# Exploring a nanobody interface with 7-carboxy-7-deazaguanine synthase

On 7-carboxy-7-deazaguanine synthase from Methanosarcinales, our nanobody covers a strand, the loop that follows it, and a neighboring helical surface of mixed hydrophobic and charged residues. Every structure and binding effect described here is computed rather than measured.

Target sequence: MSCRLNFGGFIPLSTIDWYGRAVSVLFYRGCPLRCIYCHNHLLQRGRETVEYGFVEDKIREVRDFVSGVVFSGGEPCAQAKELIDLSTLVKDLDLAVGIETSGFYPDVLSSLVEDDLVDRVFLDIKAPLGDPQAYGEITGVDGAEVTRRVAESLEIVNGMVEVRTTLFRSFGTREFVRGIASELSGRECEWVLRQGVPENAPSDAIRSERQLSRDEVLSLGECVLDLVGNLRIRTIEKGEEKVSSALSASDTH

Starting nanobody: QVQLVESGGGLVQAGGSLRLSCAASGRTDSIDLMGWFRQAPGKERESVAAITLSDDLTHYADSVKGRFTISRDNSKNTVYLQMNSLKPEDTAVYYCAAVAPSDSLYYFGFDYWGQGTQVTVSS

The two are predicted to dock like this:
């Protein structure tokens, strides 16, 4: 029986990976995607294995500060056995389990949901699912295949999902954001629009873009409030903010 | 590449107060998180308080909430633990610790520790 995982890192305490909850973050190494703006691109390849006991010890050291563990990295679902084993370990410690995922492995997500091994899924939706060309450009894999997998994952995790979309000028027009919003409309989910950071992207084209400002991200969020009711933005300037009707701002007199 | 030095421990009567300080030196611009831990005789080391350096958010163990306050001074790379309404149960060696990337480009948790400072609360 293997008791090791391909390890990407460990942050003992985070308040940004799970809104409203302090968590540890375990990063898995390896990813099937090559996203042009991946902020964890150094975790896409390579091998650095650690024992499960090492991870357990790190979690136990700080469990009085946290109420959960988030599995992240490259793609945690790419190490399905290790993800299931460590999710079981975390649940045995009476901690909540969150998973940050591209959604590329719906069968793994289905297993975790069916076995009550996950409490929250943070699902990346990187483009409209009806736009496989854009999805393929962003992820570096076949767009029809990745959109099919992500759509299936979204159905599986309904009711326990926070959807996350990272915005750049080239992937963040009003039409782009409304395309995603229409696919989320009527679902039981939260949605976060994240301000992209061009300087950290592996792609030269993305690195050369001017960053969207907070006001630009907020405006994109406001333009979809007719479609989704539970929307936040996340920006460098102000962190996470709920998006509400501009009518509240007009009451300043 | 991060060094931590605690100060401010001592003997105090129950109900009293102490303020611990932790001065960080070396590669302090790489520190993501600083915290306080304690270990009483015959017990496992336990977490007390932590502060996230990017946004100054604070976290506390349930046993100290409302009594202890963690804070920092950005100009001096110093983190403080203000301990009020002290109880004999707070008697322990208190350690400052930090999270920063290792030389291998991985985070491994709290990998930088101070030497510890004794806090003794007499009844």
């Amino acid at each position: 029986m293997s008791c090791r995982l391909n390890f990407g890192g460990f942050i003992p305490l985070s308040t940004i990976d799970w809104y409203g909850r302090a968590v540890s973050v375990l990063f898995y190494r390896g990813c099937p995607l090559r996203c042009i703006y991946c902020h964890n691109h150094l975790l896409q390849r390579g091998r650095e294995t650690v024992e499960y006991g090492f991870v357990e010890d790190k979690i136990r050291e700080v469990r009085d500060f946290v109420s959960g563990v988030v599995f992240s990295g490259g793609e945690p679902c790419a190490q399905a056995k290790e993800l299931i084993d460590l999710s079981t370990l975390v649940k045995d410690l009476d901690l909540a389990v969150g998973i940050e995922t591209s959604g590329f492995y719906p069968d793994v997500l289905s297993s975790l949901v069916e076995d009550d091994l996950v409490d929250r899924v943070f699902l990346d939706i990187k483009a409209p699912l009806g736009d496989p060309q854009a999805y393929g450009e962003i992820t570096g894999v076949d767009g029809a295949e990745v959109t099919r997998r992500v759509a299936e994952s979204l159905e599986i995790v309904n009711g326990m999902v926070e959807v996350r979309t990272t915005l750049f000028r080239s992937f963040g027009t009003r039409e782009f954001v409304r395309g995603i919003a229409s696919e989320l409309s009527g679902r039981e989910c939260e949605w976060v629009l994240r301000q992209g950071v061009p300087e950290n992207a592996p792609s030269d084209a993305i690195r050369s873009e001017r960053q969207l400002s907070r006001d630009e991200v907020l405006s994109l969020g406001e333009c979809v409030l007719d479609l989704v009711g539970n929307l936040r933005i996340r920006t460098i300037e102000k962190g996470e903010e709920k998006v509400s009707s501009a009518l509240s701002a007009s009451d300043t007199h | 590449q991060v060094q931590l030095v605690e100060s401010g421990g001592g003997l105090v009567q129950a109900g009293g107060s102490l303020r611990l300080s932790c001065a960080a030196s070396g590669r302090t611009d790489s520190i993501d998180l600083m915290g306080w831990f304690r270990q009483a005789p015959g017990k496992e080391r336990e977490s007390v308080a932590a502060i996230t350096l990017s946004d100054d958010l604070t976290h506390y163990a349930d046993s100290v909430k409302g009594r202890f306050t963690i804070s920092r001074d950005n100009s001096k790379n110093t983190v403080y633990l203000q301990m009020n309404s002290l109880k004999p149960e707070d008697t322990a060696v208190y350690y400052c610790a930090a999270v920063a990337p290792s030389d291998s480009l991985y985070y491994f948790g709290f990998d930088y520790w101070g030497q510890g400072t004794q806090v003794t609360v007499s009844s």

Numbering runs sequentially along each chain, without an antibody scheme. Swaps always alter the binder, in its framework or its binding loops (CDR1 to CDR3). Each candidate is built on and compared with the template, the best design so far.

## p.Ala50Ser and p.Asp111Glu

Problem: CDR2 Ala50 rests against target Phe65, and CDR3 Asp111 forms a salt bridge with target Lys58. What do p.Ala50Ser and p.Asp111Glu do to the interaction?

Solution: They loosen the predicted interaction greatly, and no reliable pose emerges. A hydroxyl beside a hydrophobic ring or a longer acid could be responsible. The template stays.

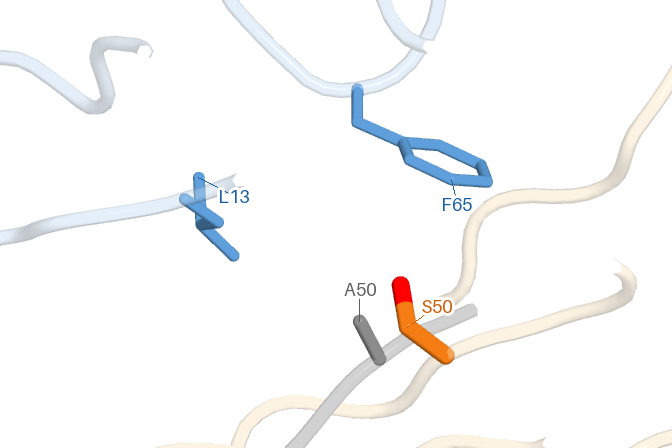
Close-up of p.Ala50Ser, with the old side chain gray, the new one orange, and target Leu13 and Phe65 blue. In every panel, a dashed line is a polar contact in that particular model; some don't hold up in repeat predictions, and the text doesn't count them.

## p.Tyr107Leu and p.Gly109Met

Problem: In CDR3, Tyr107 hydrogen-bonds backbone to backbone with target Phe10 and contacts target Ile11, while Gly109 grazes target Phe10, Pro12 and Lys58. Before we order p.Tyr107Leu with p.Gly109Met, do they hurt binding?

Solution: Yes, predicted binding suffers badly, so neither is kept. The binder cannot be placed with confidence. Methionine may need room that glycine does not.

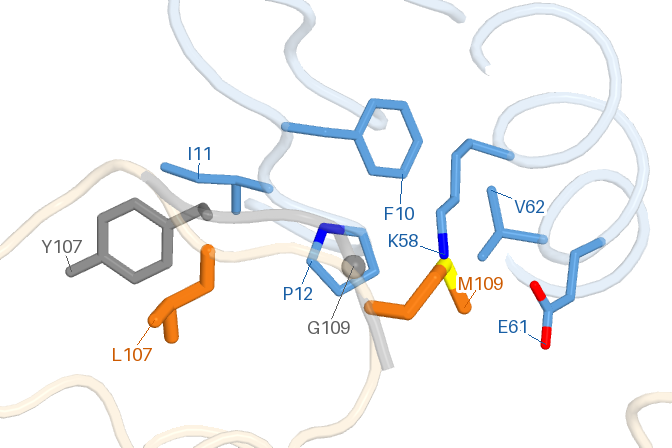
The swaps p.Tyr107Leu and p.Gly109Met, with target Phe10, Ile11, Pro12 and Lys58.

## p.Tyr106Asp and p.Tyr107Gln

Problem: CDR3 Tyr106 touches target Gly8, Arg29 and Glu48, hydrogen-bonding to the arginine, and its neighbor Tyr107 lies along target Phe10 and Ile11. Is the binder improved by p.Tyr106Asp and p.Tyr107Gln?

Solution: It appears not; computed binding worsens sharply, and the template stands. The pose is uncertain. Aspartate might attract the arginine, but losing both rings plausibly sacrifices too much packing.

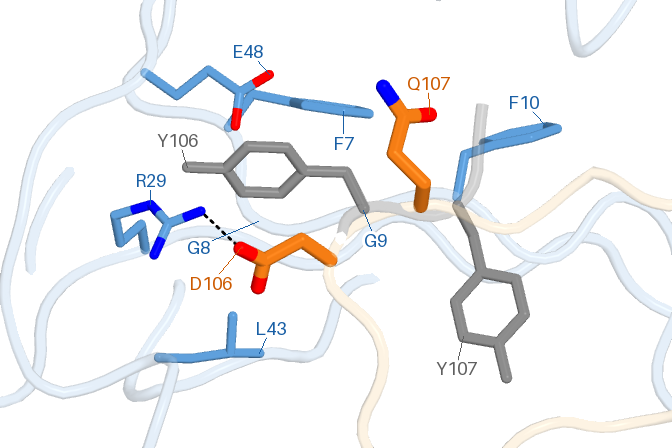
The swaps p.Tyr106Asp and p.Tyr107Gln, with target Gly8, Phe10, Arg29 and Glu48.

## p.Leu33Ile, p.Thr52Ile and p.Pro101Arg

Problem: CDR1 Leu33 leans on target Leu13, which CDR2 Thr52 only brushes. CDR3 Pro101 has no lasting target contact. Should the candidate with p.Leu33Ile, p.Thr52Ile and p.Pro101Arg be considered a downgrade?

Solution: No, it is a large predicted upgrade and becomes the template. Both isoleucines press against target Leu13, Arg101 finds no steady partner, and binder Phe110 gains a backbone hydrogen bond to target Lys58. Better hydrophobic cover of the leucine is a likely reason, though no swap is tested alone.

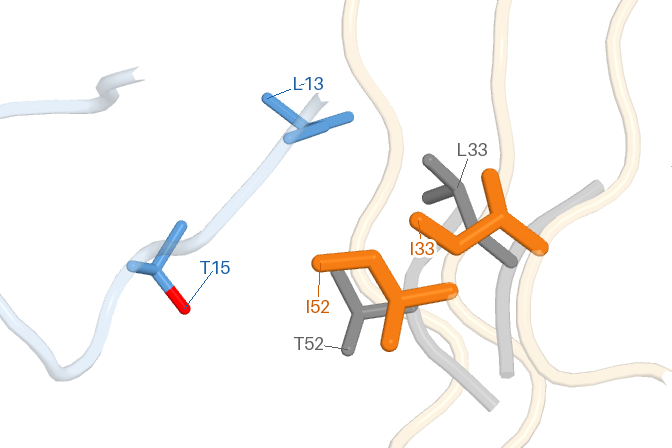
The swaps p.Leu33Ile and p.Thr52Ile, with target Leu13 and Thr15.

## p.Ile52Tyr and p.His59Asn

Problem: In CDR2, Ile52 contacts target Leu13, and His59 contacts target Leu13 and Phe65. What do p.Ile52Tyr and p.His59Asn do to the interaction?

Solution: They weaken it severely in the prediction and are dropped. No dependable pose results. Tyrosine may crowd this hydrophobic patch, or asparagine may cover it poorly.

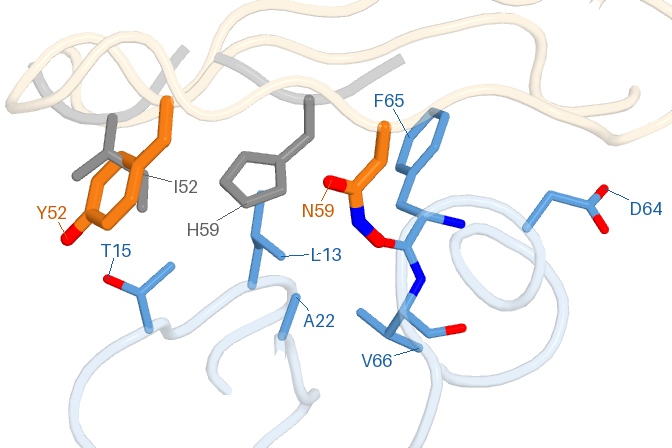
The swaps p.His59Asn and p.Ile52Tyr, with target Leu13, Thr15 and Phe65.

## p.Tyr107His and p.Gly109Ile

Problem: Binder Tyr107 and Gly109 now both form backbone hydrogen bonds with target Phe10, and the tyrosine also meets target Ile11. Would ordering p.Tyr107His with p.Gly109Ile cost us binding?

Solution: Yes, the expected loss is large, so we keep the template. The binder's placement is unresolved, but a branched side chain replacing glycine could disrupt the close backbone pairing.

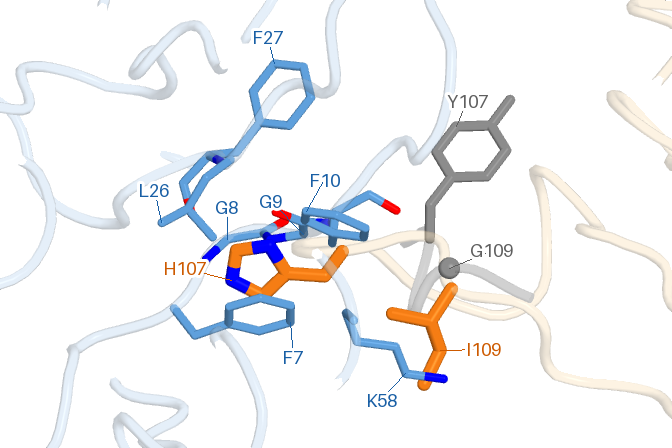
The p.Tyr107His and p.Gly109Ile variant laid onto the earlier design's pose, with target Gly9, Phe10 and Lys58.

## p.Leu57Tyr and p.Tyr106Leu

Problem: CDR2 Leu57 touches target Thr15. Binder Tyr106 lies against target Arg29 and Leu43, hydrogen-bonding to the arginine. Is the binder improved by p.Leu57Tyr and p.Tyr106Leu?

Solution: It appears not; predicted binding is about the same, and the template remains. Tyr57 still meets target Thr15, while Leu106 contacts target Gly8 and binder Leu105 settles against target Leu42. Binder His59 trades its contact with target Leu13 for a hydrogen bond to the backbone of target Phe65. Gains and losses may cancel.

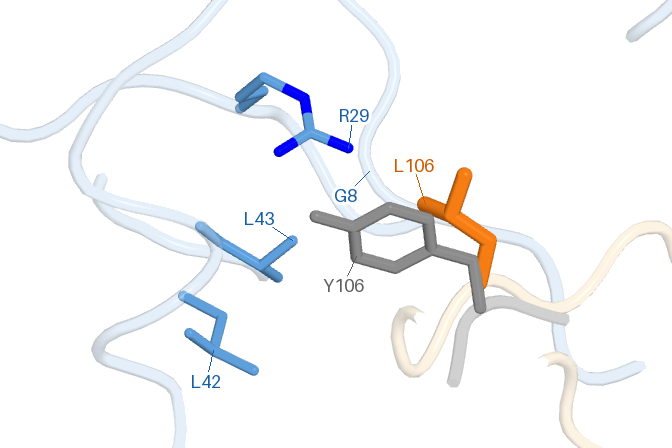
The swap p.Tyr106Leu, with target Gly8, Arg29, Leu42 and Leu43.

## p.Leu105Tyr, p.Tyr107Asn and p.Phe108Trp

Problem: In CDR3, Leu105 skims target Leu42, and Tyr107 engages target Phe10 and Ile11. Binder Phe108 contacts target Phe7, and its backbone hydrogen-bonds to target Lys58. Do p.Leu105Tyr, p.Tyr107Asn and p.Phe108Trp amount to a downgrade?

Solution: Yes, a steep predicted downgrade, which we discard. Tyr105 reaches target Leu43, Asn107 hardly meets the strand, and Trp108 takes over the contacts with target Phe10 and Ile11. Binder Gly109 and Phe110 lose their backbone hydrogen bonds, suggesting that the loop slips out of register.

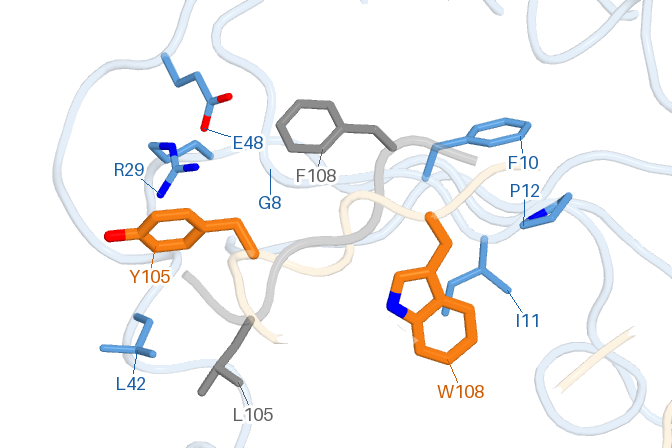
The swaps p.Phe108Trp and p.Leu105Tyr, with target Phe10, Ile11 and Leu42.

## p.Ile33Val, p.Val99Thr and p.Tyr106Leu

Problem: Binder Ile33 touches target Leu13, CDR3 Val99 touches target Pro12, and binder Tyr106 meets target Arg29 and Leu43. What do p.Ile33Val, p.Val99Thr and p.Tyr106Leu do to the interaction?

Solution: They loosen the modelled interaction drastically, leaving no convincing pose, and the template holds. Since Leu106 is tolerated in an earlier candidate, suspicion falls on the smaller Val33 or the more polar Thr99.

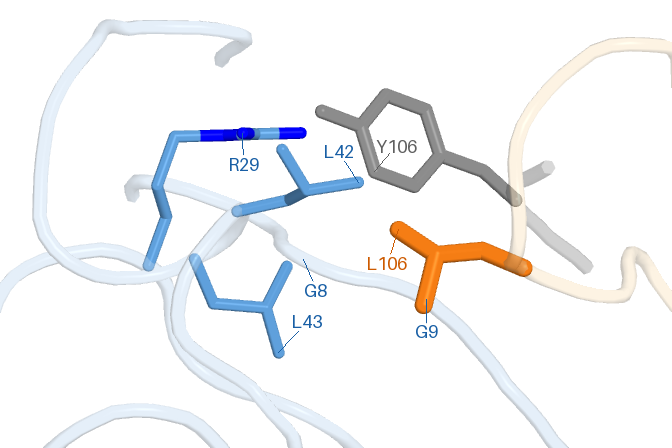
The swap p.Tyr106Leu, with target Gly8, Gly9, Arg29 and Leu43.

## p.Ile33Thr and p.Phe108Gly

Problem: Binder Ile33 sits against target Leu13, and binder Phe108 engages target Phe7 and Lys58. Before p.Ile33Thr and p.Phe108Gly go on the order sheet, do they hurt binding?

Solution: Yes, predicted binding suffers heavily, and both stay off. The complex has no trustworthy arrangement. Both swaps remove hydrophobic surface, and glycine may also slacken the loop.

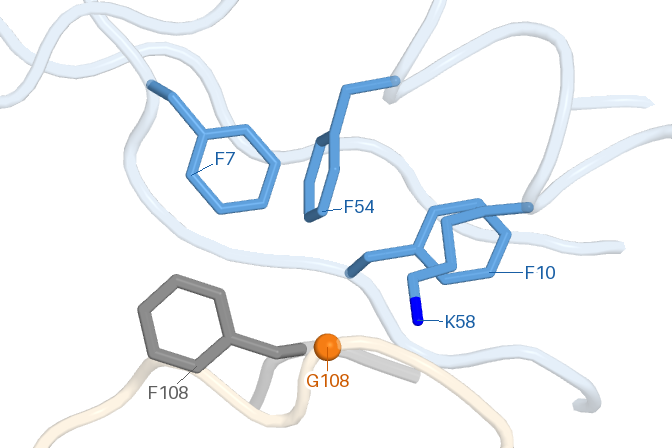
The swap p.Phe108Gly, with target Phe7, Phe10, Phe54 and Lys58.

## p.Ala50Tyr, p.Phe110Leu and p.Asp111Phe

Problem: Binder Ala50 meets target Phe65, and CDR3 Phe110 covers target Pro12 and Val62. The Phe110 backbone and the charge of binder Asp111 both engage target Lys58. Do p.Ala50Tyr, p.Phe110Leu and p.Asp111Phe improve the binder?

Solution: It appears not; computed binding is far worse, and the template stays. Without a credible pose, crowding, reduced packing and the lost charge all remain possible causes.

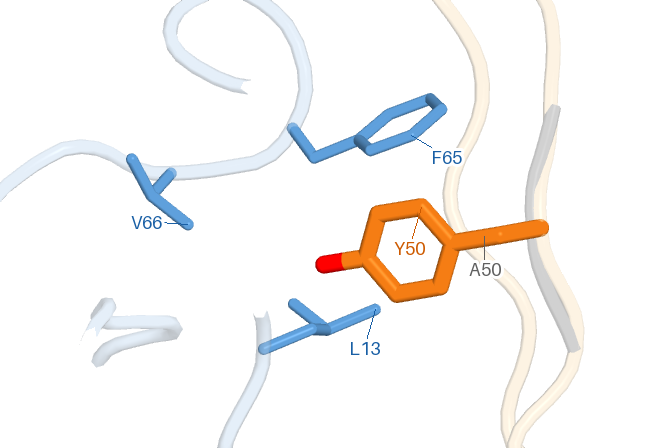
The swap p.Ala50Tyr, with the variant laid onto the earlier design's pose beside target Leu13, Phe65 and Val66.

## p.Ile33Leu and p.Phe108Val

Problem: Binder Ile33 contacts target Leu13, while binder Phe108 touches target Phe7 and hydrogen-bonds to target Lys58. Should p.Ile33Leu with p.Phe108Val count as a downgrade?

Solution: Yes, a predicted downgrade, so neither carries forward. Leu33 keeps its contact, and Val108 keeps the backbone bond but leaves target Phe7. Binder Tyr106 parts from target Arg29, and binder Phe110 loses its hydrogen bond. The missing ring may help seat the loop, though the return to Leu33 could also matter.

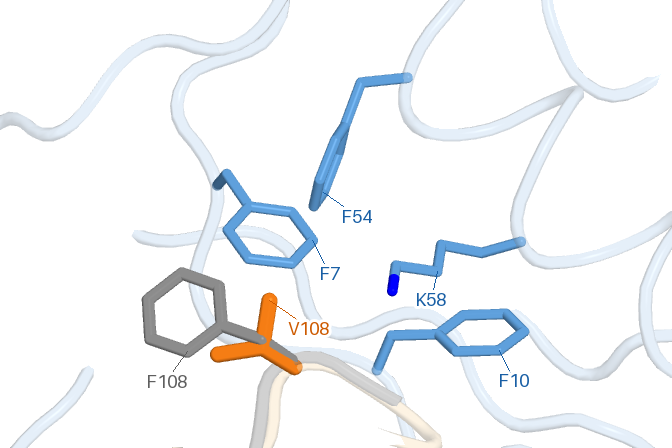
The swap p.Phe108Val, with target Phe7, Phe10, Phe54 and Lys58.

## p.Ser102Thr and p.Leu105Gly

Problem: In CDR3, Ser102 has no persistent target contact, and Leu105 only grazes target Leu42. What do p.Ser102Thr and p.Leu105Gly do to the interaction?

Solution: They tighten the predicted interaction, and both enter the template. Neither new residue steadily touches the target. An unfavorable approach between framework Glu46 and target Asp64 disappears, but contacts at the swapped sites do not explain the gain.

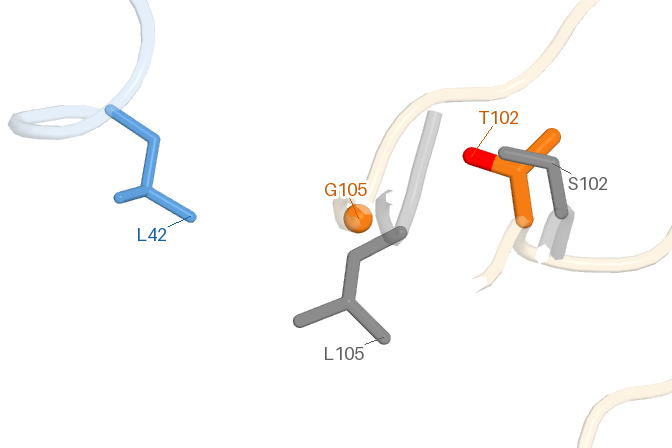
The swaps p.Leu105Gly and p.Ser102Thr, with target Leu42.

## p.His59Ile and p.Gly109Val

Problem: Binder His59 touches target Leu13 and Phe65, and binder Gly109 pairs with the backbone of target Phe10. If we order p.His59Ile with p.Gly109Val, does binding suffer?

Solution: Yes, it is predicted to suffer greatly, and the template stands. Ile59 preserves both contacts, but Val109 loses the pairing. Binder Ile52 leaves target Leu13, binder Phe108 loses its hydrogen bond, and framework contacts shift, returning Glu46 toward target Asp64. Valine may be prying the loop off the strand.

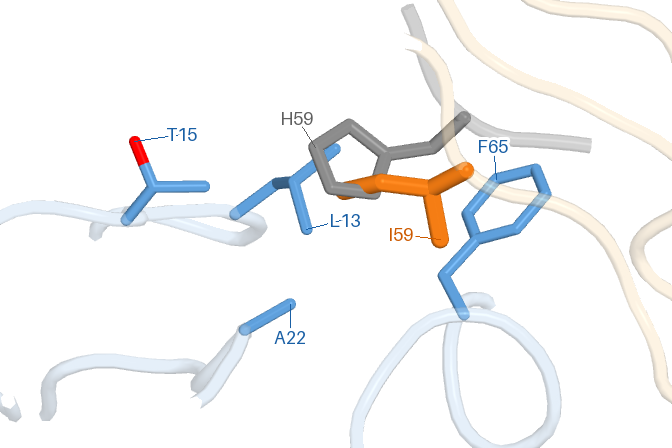
The swap p.His59Ile, with target Leu13, Thr15, Ala22 and Phe65.

## p.Tyr106Phe, p.Tyr107Phe and p.Gly109Asp

Problem: Binder Tyr106 hydrogen-bonds to target Arg29, while binder Tyr107 and Gly109 pair with target Phe10. Is the binder improved by p.Tyr106Phe, p.Tyr107Phe and p.Gly109Asp?

Solution: It appears not; modelled binding falls sharply, with no clear pose, and none is kept. Both rings survive, so a charged side chain in place of glycine is the likelier cause, although the lost hydroxyls may contribute.

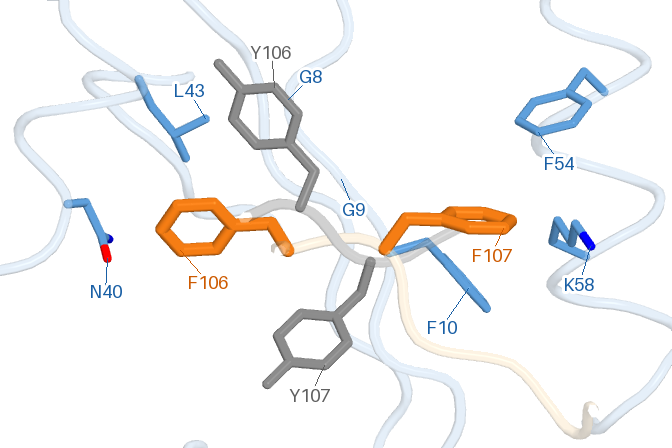
The swaps p.Tyr106Phe and p.Tyr107Phe, with target Gly8, Gly9, Phe10 and Leu43.

## p.Leu57Ser and p.Tyr106Leu

Problem: Binder Leu57 rests on target Thr15, and binder Tyr106 contacts target Leu43 and hydrogen-bonds to target Arg29. Is the candidate with p.Leu57Ser and p.Tyr106Leu a downgrade?

Solution: No, it is a predicted upgrade and the new template. Both new residues touch the target only lightly, while binder Phe108 regains contact with target Phe54 and framework Glu46 again nears target Asp64. CDR3 may settle better, but Leu106 also appears in neutral and much poorer candidates, so any benefit seems to depend on context.

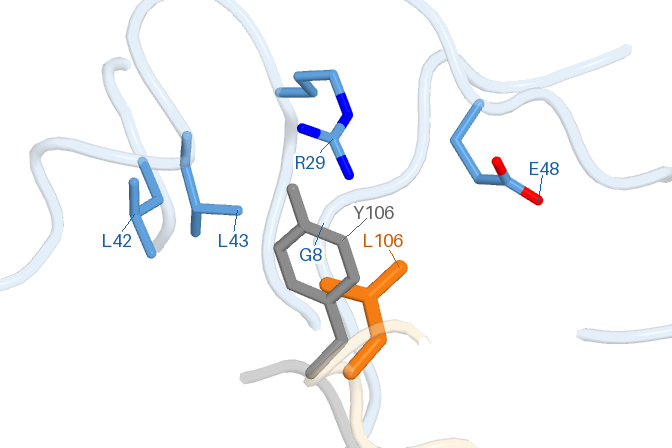
The swap p.Tyr106Leu, with target Gly8, Arg29, Leu43 and Glu48.

## What this target wants from a binder

The best design overall carries p.Leu33Ile, p.Thr52Ile, p.Leu57Ser, p.Pro101Arg, p.Ser102Thr, p.Leu105Gly and p.Tyr106Leu. It is predicted to bind far better than the start, with a confidently modelled interface.

Final sequence: QVQLVESGGGLVQAGGSLRLSCAASGRTDSIDIMGWFRQAPGKERESVAAIILSDDSTHYADSVKGRFTISRDNSKNTVYLQMNSLKPEDTAVYYCAAVARTDSGLYFGFDYWGQGTQVTVSS

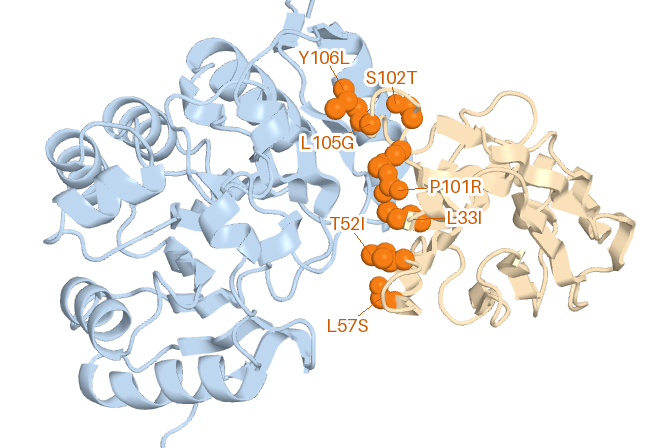
The whole final complex, with the target pale blue, the binder pale orange, and side chains that differ from the start as orange spheres.

The predictions favor a CDR3 that pairs its backbone with target Phe10 through Tyr107 and Gly109. Aromatic residues accompany that pairing: binder Tyr107 meets target Ile11, binder Phe108 meets target Phe7 and Phe54, and binder Phe110 meets target Pro12 and Val62. Both binder phenylalanines also hydrogen-bond through their backbones to target Lys58.

They also favor hydrophobic cover for target Pro12 and Leu13, supplied by binder Ile33, Ile52 and Val99 alongside His59. The binder's small Ser47 and Ala50 sit against target Phe65, while framework Phe37, Trp113 and a salt bridge from Arg45 engage target Glu61. Binder positions 57, 105 and 106 can accept smaller side chains.

The predictions argue against replacing binder Tyr107, Phe108 or Gly109, enlarging Ala50, or making positions 33 and 99 polar. Every candidate that does so fares worse, though each carries other swaps too, so the blame on any single position remains an inference.